Client: One arginine stands out at this site, meeting a phenylalanine, a leucine and three acidic side chains from my two-helix minibinder. The target is a Thalassococcus protein of the polyketide cyclase/dehydrase and lipid transport family.

Target sequence: MEITAQEDIEGSLEQVFDGLSNFEQFERAILRRGVDVRRIDEVDEPTVGMRWASEFRYRGKTRQAEITLTRFDRPNAMQFQSTSAGLTVITDLECLSLSRSRTRVSITCTLKPKTLSARILVQSIKLARSSVQRKFRARASDFAREFEKKLKTG

Starting binder: MKSSLSFLAIFIISWIIFFQALAYSLEDSPDGESIPEVAKEVEEMLDDFDDFLDELEEELEEEDEDQ

In silico complex, binder last:
């Protein structure tokens, strides 16, 4: 099952892709909201095998997930993978040059269930697909516009 | 000059965590929840997550404006 968004951003292909692959700031912002995300690798630049450990509280319990960069094809594509609670989440980000100063970013979240409970979840998300898809796309637009502003001011 | 903020990377990671939180919710439940019941829970958690993203986005904008 896939949830998708597509946004066109004012910026060159390399400018947009390099901005998207600057992961340093997300750790601090998410920590303030009660989600601890930290690097668990020691690489100095984006590369396959870059990993984050996420720790968050959910329904009174502390939960953990690892997120791994599994593909990094600068300036065209990157892929993240996370598996927890029987659900594998694969996120593909692809950049396509539309012109010298415009880039299309396509984001695809693929949900792959590995257990019975995860299969029930995926079927239930299919039933709620229009709501999930709508919010995913609306938020992608919001965050893309803020990203675009930061590219222009830099 | 370090202009290094990536709102889209934060967006991506936040949604990964959201789907993982949904999976944990169902793993903790007894067998027997129906697909429509779980779908209703998905809608409710989606609304809560939407509020989380609003607050996160505001905090990121404030951080950048401060320095």
């Amino acid at each position: 099952m896939e949830i998708t968004a597509q946004e066109d951003i004012e910026g060159s292909l390399e400018q947009v892709f390099d901005g998207l692959s600057n992961f340093e700031q997300f750790e601090r912002a998410i920590l303030r909201r009660g989600v601890d995300v930290r690097r668990i690798d020691e690489v100095d630049e984006p590369t396959v095998g870059m990993r984050w450990a996420s720790e968050f509280r959910y329904r009174g319990k502390t939960r953990q997930a690892e997120i791994t960069l599994t593909r990094f094809d600068r300036p065209n594509a990157m892929q993240f993978q996370s598996t927890s609670a029987g659900l594998t989440v694969i996120t593909d980000l692809e950049c396509l040059s539309l012109s010298r100063s415009r880039t299309r970013v396509s984001i695809t979240c693929t949900l792959k269930p590995k257990t019975l409970s995860a299969r029930i979840l995926v079927q239930s998300i299919k039933l709620a697909r229009s709501s999930v898809q709508r919010k995913f796309r609306a938020r992608a637009s919001d965050f893309a516009r803020e990203f675009e502003k930061k590219l222009k001011t830099g | 000059m370090k202009s290094s903020l990536s709102f889209l990377a934060i967006f991506i990671i936040s949604w990964i965590i959201f789907f993982q939180a949904l999976a944990y919710s169902l793993e903790d439940s007894p067998d027997g929840e129906s697909i429509p019941e779980v779908a209703k829970e998905v809608e409710e958690m989606l609304d809560d997550f939407d509020d989380f993203l609003d607050e996160l986005e505001e905090e990121l904008e404030e951080e950048d404006e401060d320095q």

Consultant: That is the target's Arg139, beside a hydrophobic surface that holds the binder's first helix. All structures and binding outcomes here are computed predictions, with nothing measured in an assay. Each variant is compared with the baseline, the best design so far, and substitutions are always in the binder.

Client: What is your verdict on valine in place of Leu8, tyrosine in place of Phe11, methionine in place of Leu26 and tyrosine in place of Glu55?

Consultant: Neutral; predicted binding is flat. Tyr11 gains a hydrogen bond to the backbone of target Phe136, but the shorter Val8 loses target Ala144 and Phe147, and Tyr55 gives up a salt bridge. These may cancel.

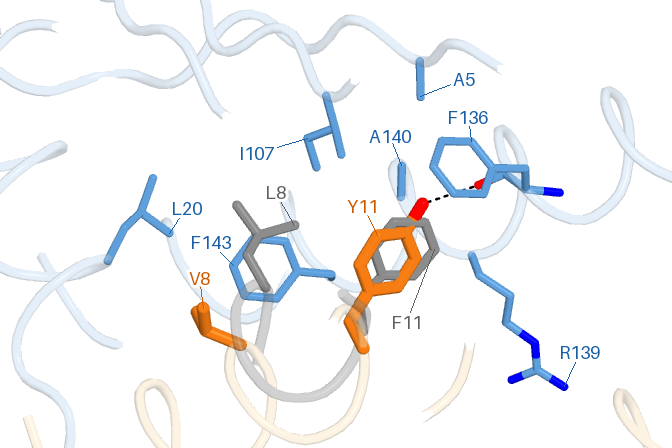
Tyrosine in place of Phe11 and valine in place of Leu8, with old side chains gray, new ones orange and target residues, including Leu20 and Phe136, blue. Dashes in these pictures mark polar contacts in a single prediction; the discussion ignores those that don't recur across predictions.

Client: How do glutamine in place of Ala23 and glutamate in place of Asp64 affect affinity?

Consultant: No discernible effect is predicted. Gln23 reaches further, hydrogen bonding to target Ser117, while Glu64 loses the salt bridge to target Lys150.

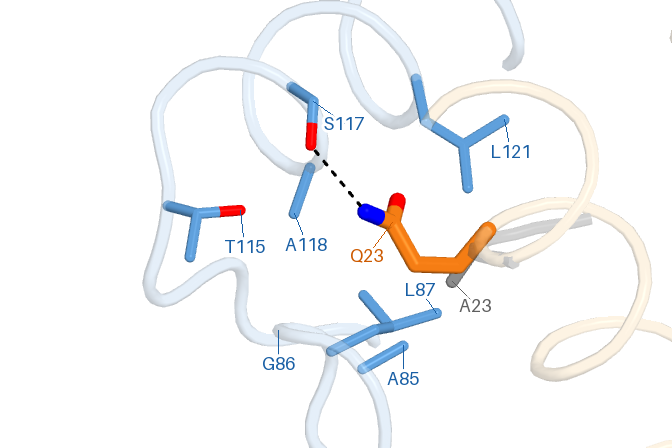
Glutamine in place of Ala23, near target Leu87 and Ser117.

Client: Do isoleucine in place of Leu56 and glutamine in place of Glu63 leave binding intact?

Consultant: Yes, essentially untouched in the model. Ile56 adds hydrophobic contact with target Ile30 and Phe143, while the uncharged Gln63 drops the salt bridge to target Arg32.

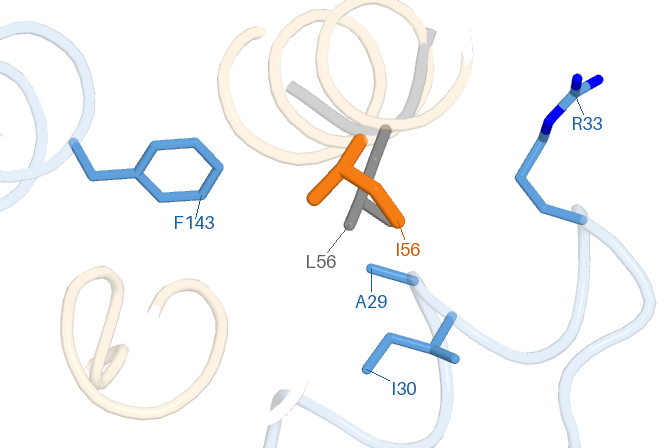
Isoleucine in place of Leu56, near target Ala29, Ile30 and Phe143.

Client: With histidine in place of Ile10 and glutamate in place of Gln20, is the binder less sticky?

Consultant: No, it is predicted to be equally sticky. His10 keeps target Phe26 and bonds to the backbone of target Gln25. Glu20, unable to donate hydrogen bonds as glutamine does, trades backbone partners for the hydroxyls of target Ser82 and Ser84.

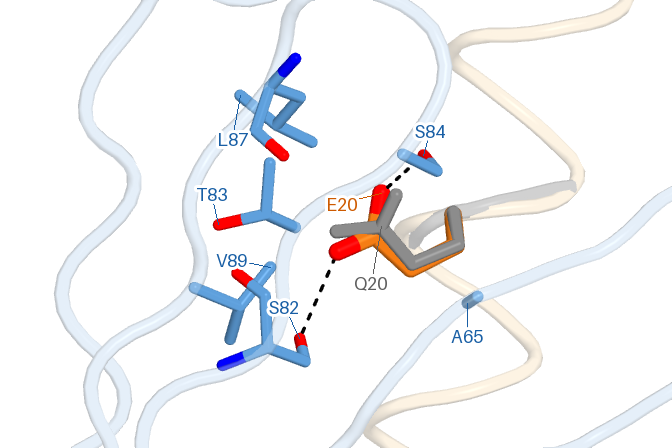
Glutamate in place of Gln20, near target Ser82 and Ser84.

Client: Your verdict on alanine in place of Leu26 and methionine in place of Glu57?

Consultant: Favourable; predicted binding goes up, and this becomes the baseline. Glu57 paired with target Arg139 but sat close to the target's acidic Asp142 and Glu146. Met57 lies against those two and Phe143 without a charge. Relief of repulsion is a plausible reason, though Ala26, which keeps only target Leu121, may contribute.

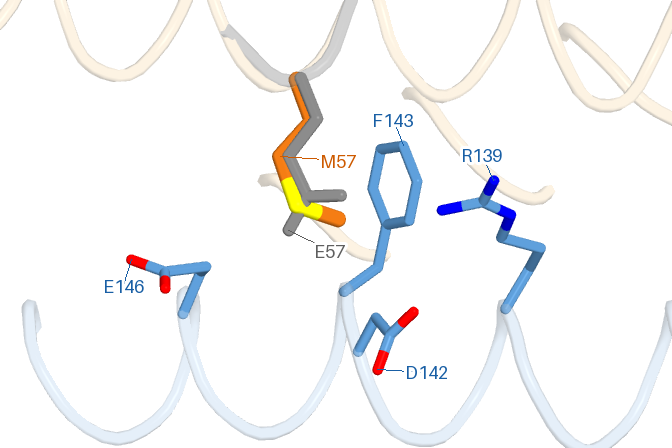
Methionine in place of Glu57, near target Arg139, Asp142, Phe143 and Glu146.

Client: Evaluate histidine in place of both Phe7 and Phe11, proline in place of Leu46 and arginine in place of Glu61.

Consultant: Predicted affinity decreases sharply. Both histidines put polar rings against the hydrophobic face around target Phe143. Pro46 loses target Ser131 and Val132 and probably disturbs the second helix. Arg61 gains a salt bridge to target Glu146, apparently too little to compensate.

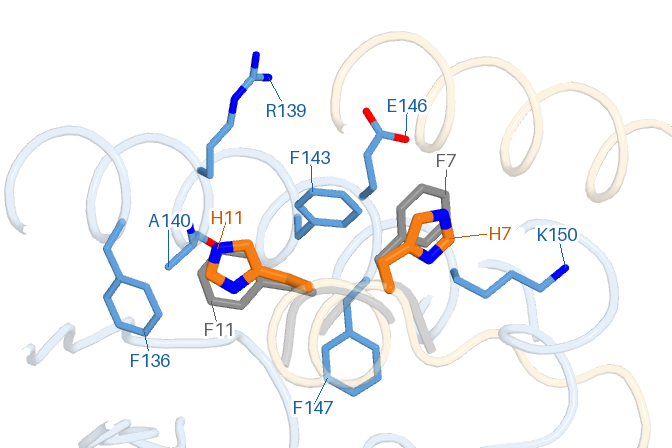
Histidine in place of Phe11 and Phe7, near target Phe136, Phe143 and Phe147.

Client: Does binding survive leucine in place of Trp15 and tyrosine in place of Ile35?

Consultant: No, the model has it impaired. Leu15 keeps target Phe136 but no longer reaches Lys135. Tyr35 shifts toward target Ile120, losing Leu127 and a backbone hydrogen bond to Ser124. Either change could be responsible.

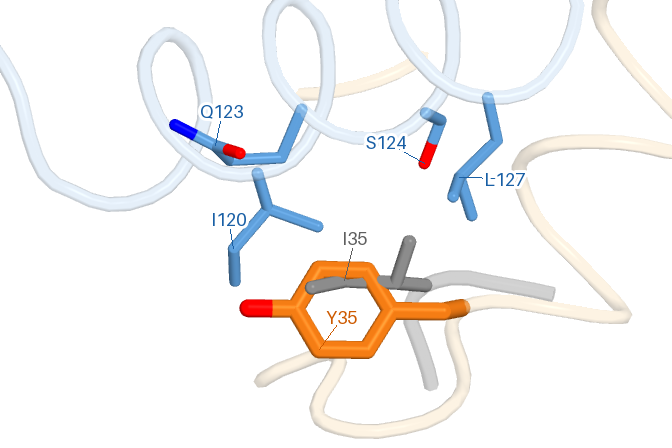
Tyrosine in place of Ile35, near target Ile120, Gln123 and Ser124.

Client: Is it less sticky with asparagine in place of Ser6 and glutamine in place of Phe19?

Consultant: No, equally sticky by prediction. Asn6 still bonds to the backbone of target Gly19. Gln19 keeps target Val89 and Cys109 but loses Leu111 and Val132. The contacts do not explain why so hydrophobic a spot tolerates this.

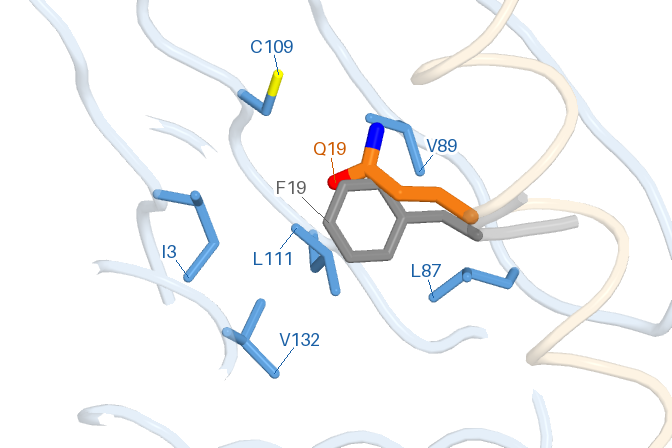
Glutamine in place of Phe19, near target Val89, Cys109 and Leu111.

Client: How would you judge aspartate in place of Ser4, glutamate in place of Asp50, histidine in place of Met57 and proline in place of Leu60?

Consultant: Unfavourable; computed binding goes down. Glu50 keeps both salt bridges, His57 keeps the same neighbours, and Asp4 only grazes the target. Pro60 loses target Ala29 and may distort its helix, making it a suspect.

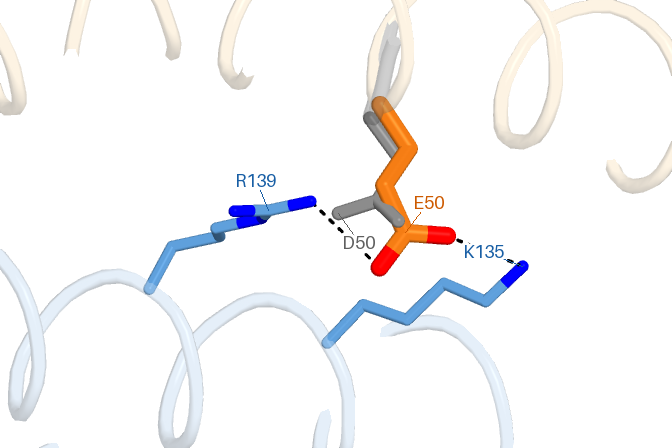
Glutamate in place of Asp50, near target Lys135 and Arg139.

Client: What happens to affinity with glutamine in place of Tyr24 and tryptophan in place of Phe52?

Consultant: Predicted affinity increases, and both enter the baseline. Phe52 touched only target Val35; the larger Trp52 also covers Ile30 and Arg33, bonding to the latter's backbone. Gln24 gives up target Phe56 but preserves the hydrogen bond to the backbone of Gln64. Their separate shares are unknown.

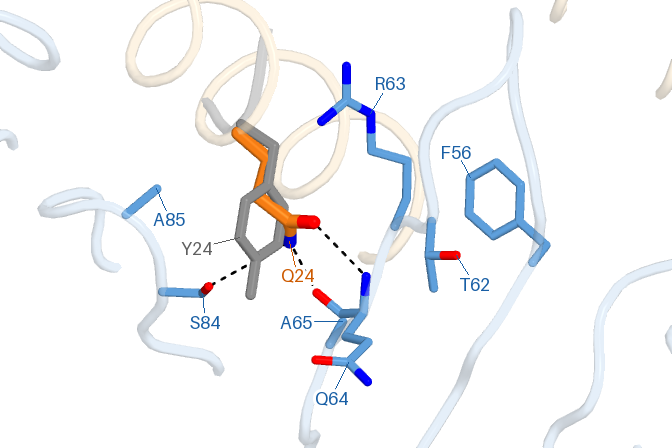
Glutamine in place of Tyr24, near target Phe56, Arg63 and Gln64.

Client: Is binding intact with glycine in place of Ser6, tyrosine in place of Phe7, isoleucine in place of Ala9 and methionine in place of Ile13?

Consultant: Yes, and it is predicted to improve, so all four join the baseline. Ile9 extends from target Phe23 to Leu20 and Phe80, and Met13 adds the target's Trp52. Tyr7 keeps its neighbours, while Gly6 loses a hydrogen bond. Fuller hydrophobic packing is a likely explanation, though no substitution is isolated.

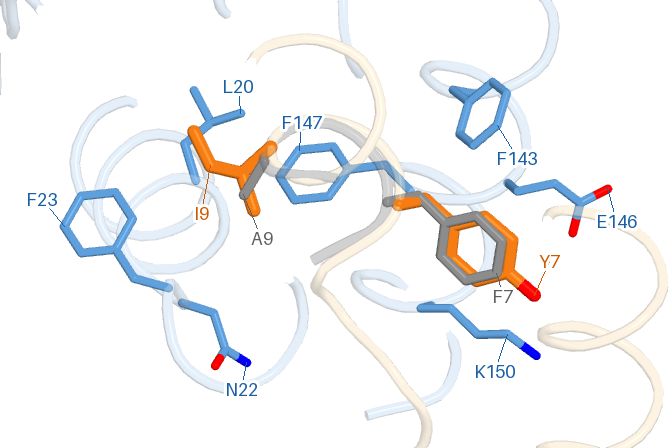
Tyrosine in place of Phe7 and isoleucine in place of Ala9, near target Leu20, Phe23 and Phe147.

Client: Do alanine in place of Gln20 and threonine in place of Val38 make it less sticky?

Consultant: Yes, less sticky in the prediction. Gln20 bonded to target Ser82, Ser84 and Leu87, whereas alanine manages only a backbone bond to Ser84. The more polar Thr38 loses the packing valine had on target Leu121 and Ser124. Both losses could matter.

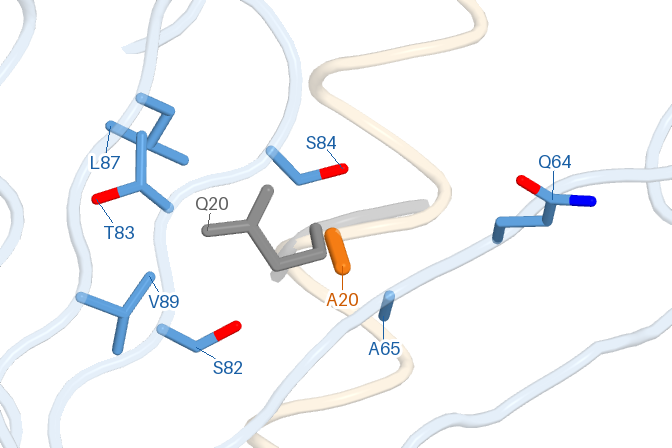
Alanine in place of Gln20, near target Ser82, Ser84 and Leu87.

Client: Your verdict on phenylalanine in place of Tyr7, valine in place of Ile10, proline in place of Ala23 and serine in place of Asp28?

Consultant: Strongly unfavourable; predicted binding falls a long way. Phe7 and Val10 keep their partners. Pro23 loses target Leu87 and probably bends the first helix, while Ser28 forfeits salt bridges to target Lys61 and Arg63, so I suspect those two.

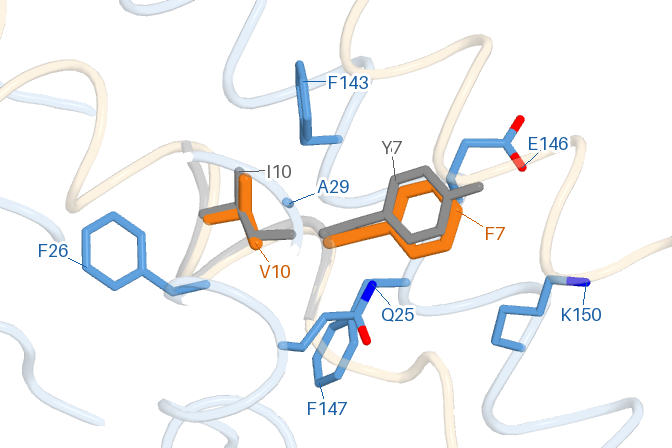
Phenylalanine in place of Tyr7 and valine in place of Ile10, near target Phe26, Phe143 and Phe147.

Client: Evaluate leucine in place of Glu55 and methionine in place of Glu63.

Consultant: Computed affinity shows no discernible change. Salt bridges to target Arg33 and Arg32 give way to packing on the same arginines, whose long side chains can presumably accept either kind of partner.

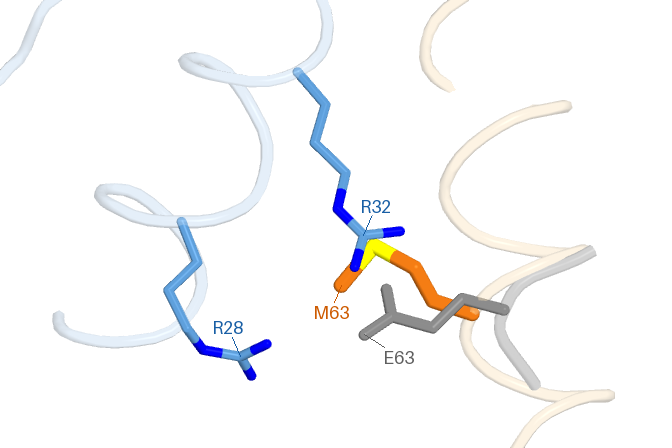
Methionine in place of Glu63, near target Arg28 and Arg32.

Client: Do proline in place of Ser4 and threonine in place of Val38 preserve binding?

Consultant: No, they are predicted to impair it. Pro4 settles on target Lys150 and Leu151, but the binder's Leu5 loses those same contacts. Thr38 again makes only glancing contact, with target Leu121 lost.

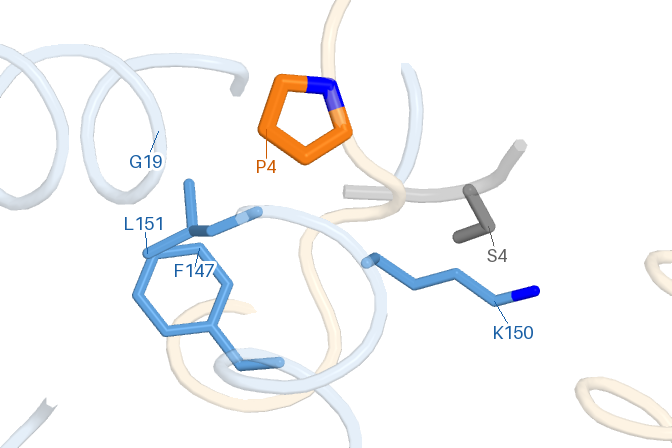
Proline in place of Ser4, with the old binder overlaid on the new pose, near target Lys150 and Leu151.

Client: Is it less sticky with lysine in place of Ser3 and threonine in place of Val38?

Consultant: Yes, the model makes it less sticky, although Lys3 gains a hydrogen bond to target Thr153. Thr38 once more loses target Leu121. Its presence in three weaker-predicted variants suggests this position needs a nonpolar side chain, though it never appears alone.

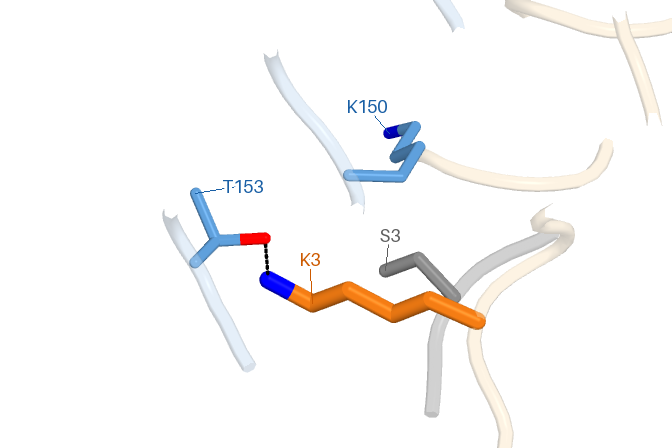
Lysine in place of Ser3, near target Lys150 and Thr153.

Client: What verdict for histidine in place of Ser25 and phenylalanine in place of the binder's Trp52?

Consultant: Neutral; expected binding is flat. His25, like serine, only brushes target Arg63. Phe52 now covers the same three target residues as tryptophan, without the hydrogen bond, so that bond seems dispensable.

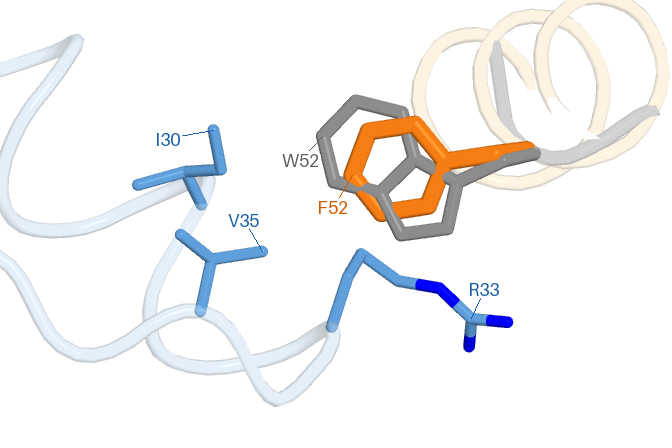
Phenylalanine in place of Trp52, near target Ile30, Arg33 and Val35.

Client: How does affinity respond to phenylalanine in place of Ile9 and tryptophan in place of Phe11?

Consultant: It is predicted to decrease greatly. Phe9 trades target Leu20 for Phe26 and Trp52, and Trp11 adds target Ile107, but the binder's Ile10, Ile16 and Ile17 each lose a contact. The bulkier rings may be pushing the helix out of position.

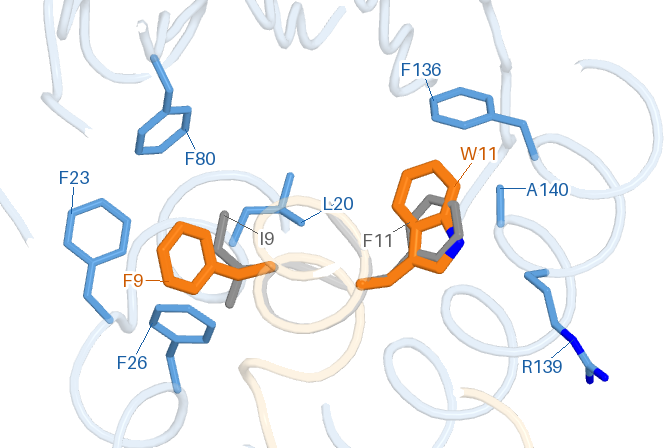
Tryptophan in place of Phe11 and phenylalanine in place of Ile9, near target Phe23, Phe80 and Phe136.

Client: Do alanine in place of Ser4 and valine in place of Ala23 leave binding intact?

Consultant: No, modelled binding suffers. Position 4 stays peripheral. Val23 adds target Gly86, Ala118 and Leu121, but the binder's Gln20 loses its bond to the backbone of target Ser84. Since glutamine was tolerated at 23 earlier, valine's branching may be the trouble rather than size.

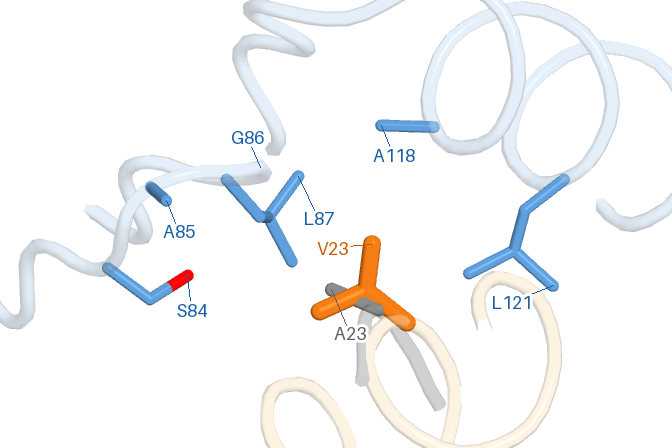
Valine in place of Ala23, near target Gly86, Leu87 and Leu121.

Client: Which design is best overall?

Consultant: The baseline carrying Gly6, Tyr7, Ile9, Met13, Gln24, Ala26, Trp52 and Met57. It is predicted to bind far better than the start, with a confidently modelled interface.

Final binder: MKSSLGYLIIFIMSWIIFFQALAQSAEDSPDGESIPEVAKEVEEMLDDFDDWLDELMEELEEEDEDQ

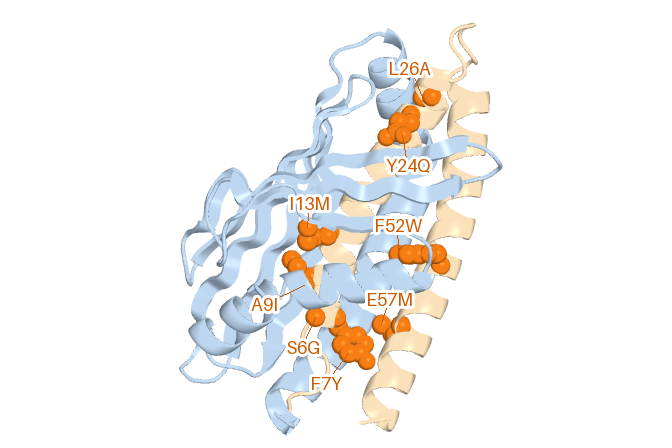
The whole final complex, target pale blue and binder pale orange, with side chains that differ from the start as orange spheres.

Client: So what does this target want from a binder?

Consultant: The predictions favour a closely fitted hydrophobic first helix: phenylalanine or tyrosine at 7 and 11 against the face around target Phe143, medium-sized nonpolar side chains at 9 and 13 near target Phe80, and tryptophan retained at 15. Position 20 suits a hydrogen-bonding side chain beside target Ser82 and Ser84.

On the second helix they favour valine at 38, an aromatic ring at 52 and methionine at 57 beside the target's acidic patch. The best design also keeps acids at 28, 47, 50 and 54, facing target Arg63, Lys135 and Arg139, while those at 55 and 63 appear replaceable.

With the caution that every variant combines substitutions, the predictions argue against prolines within the helices, histidines at 7 and 11, extra bulk at 9 and 11 together, valine at 23 and threonine at 38.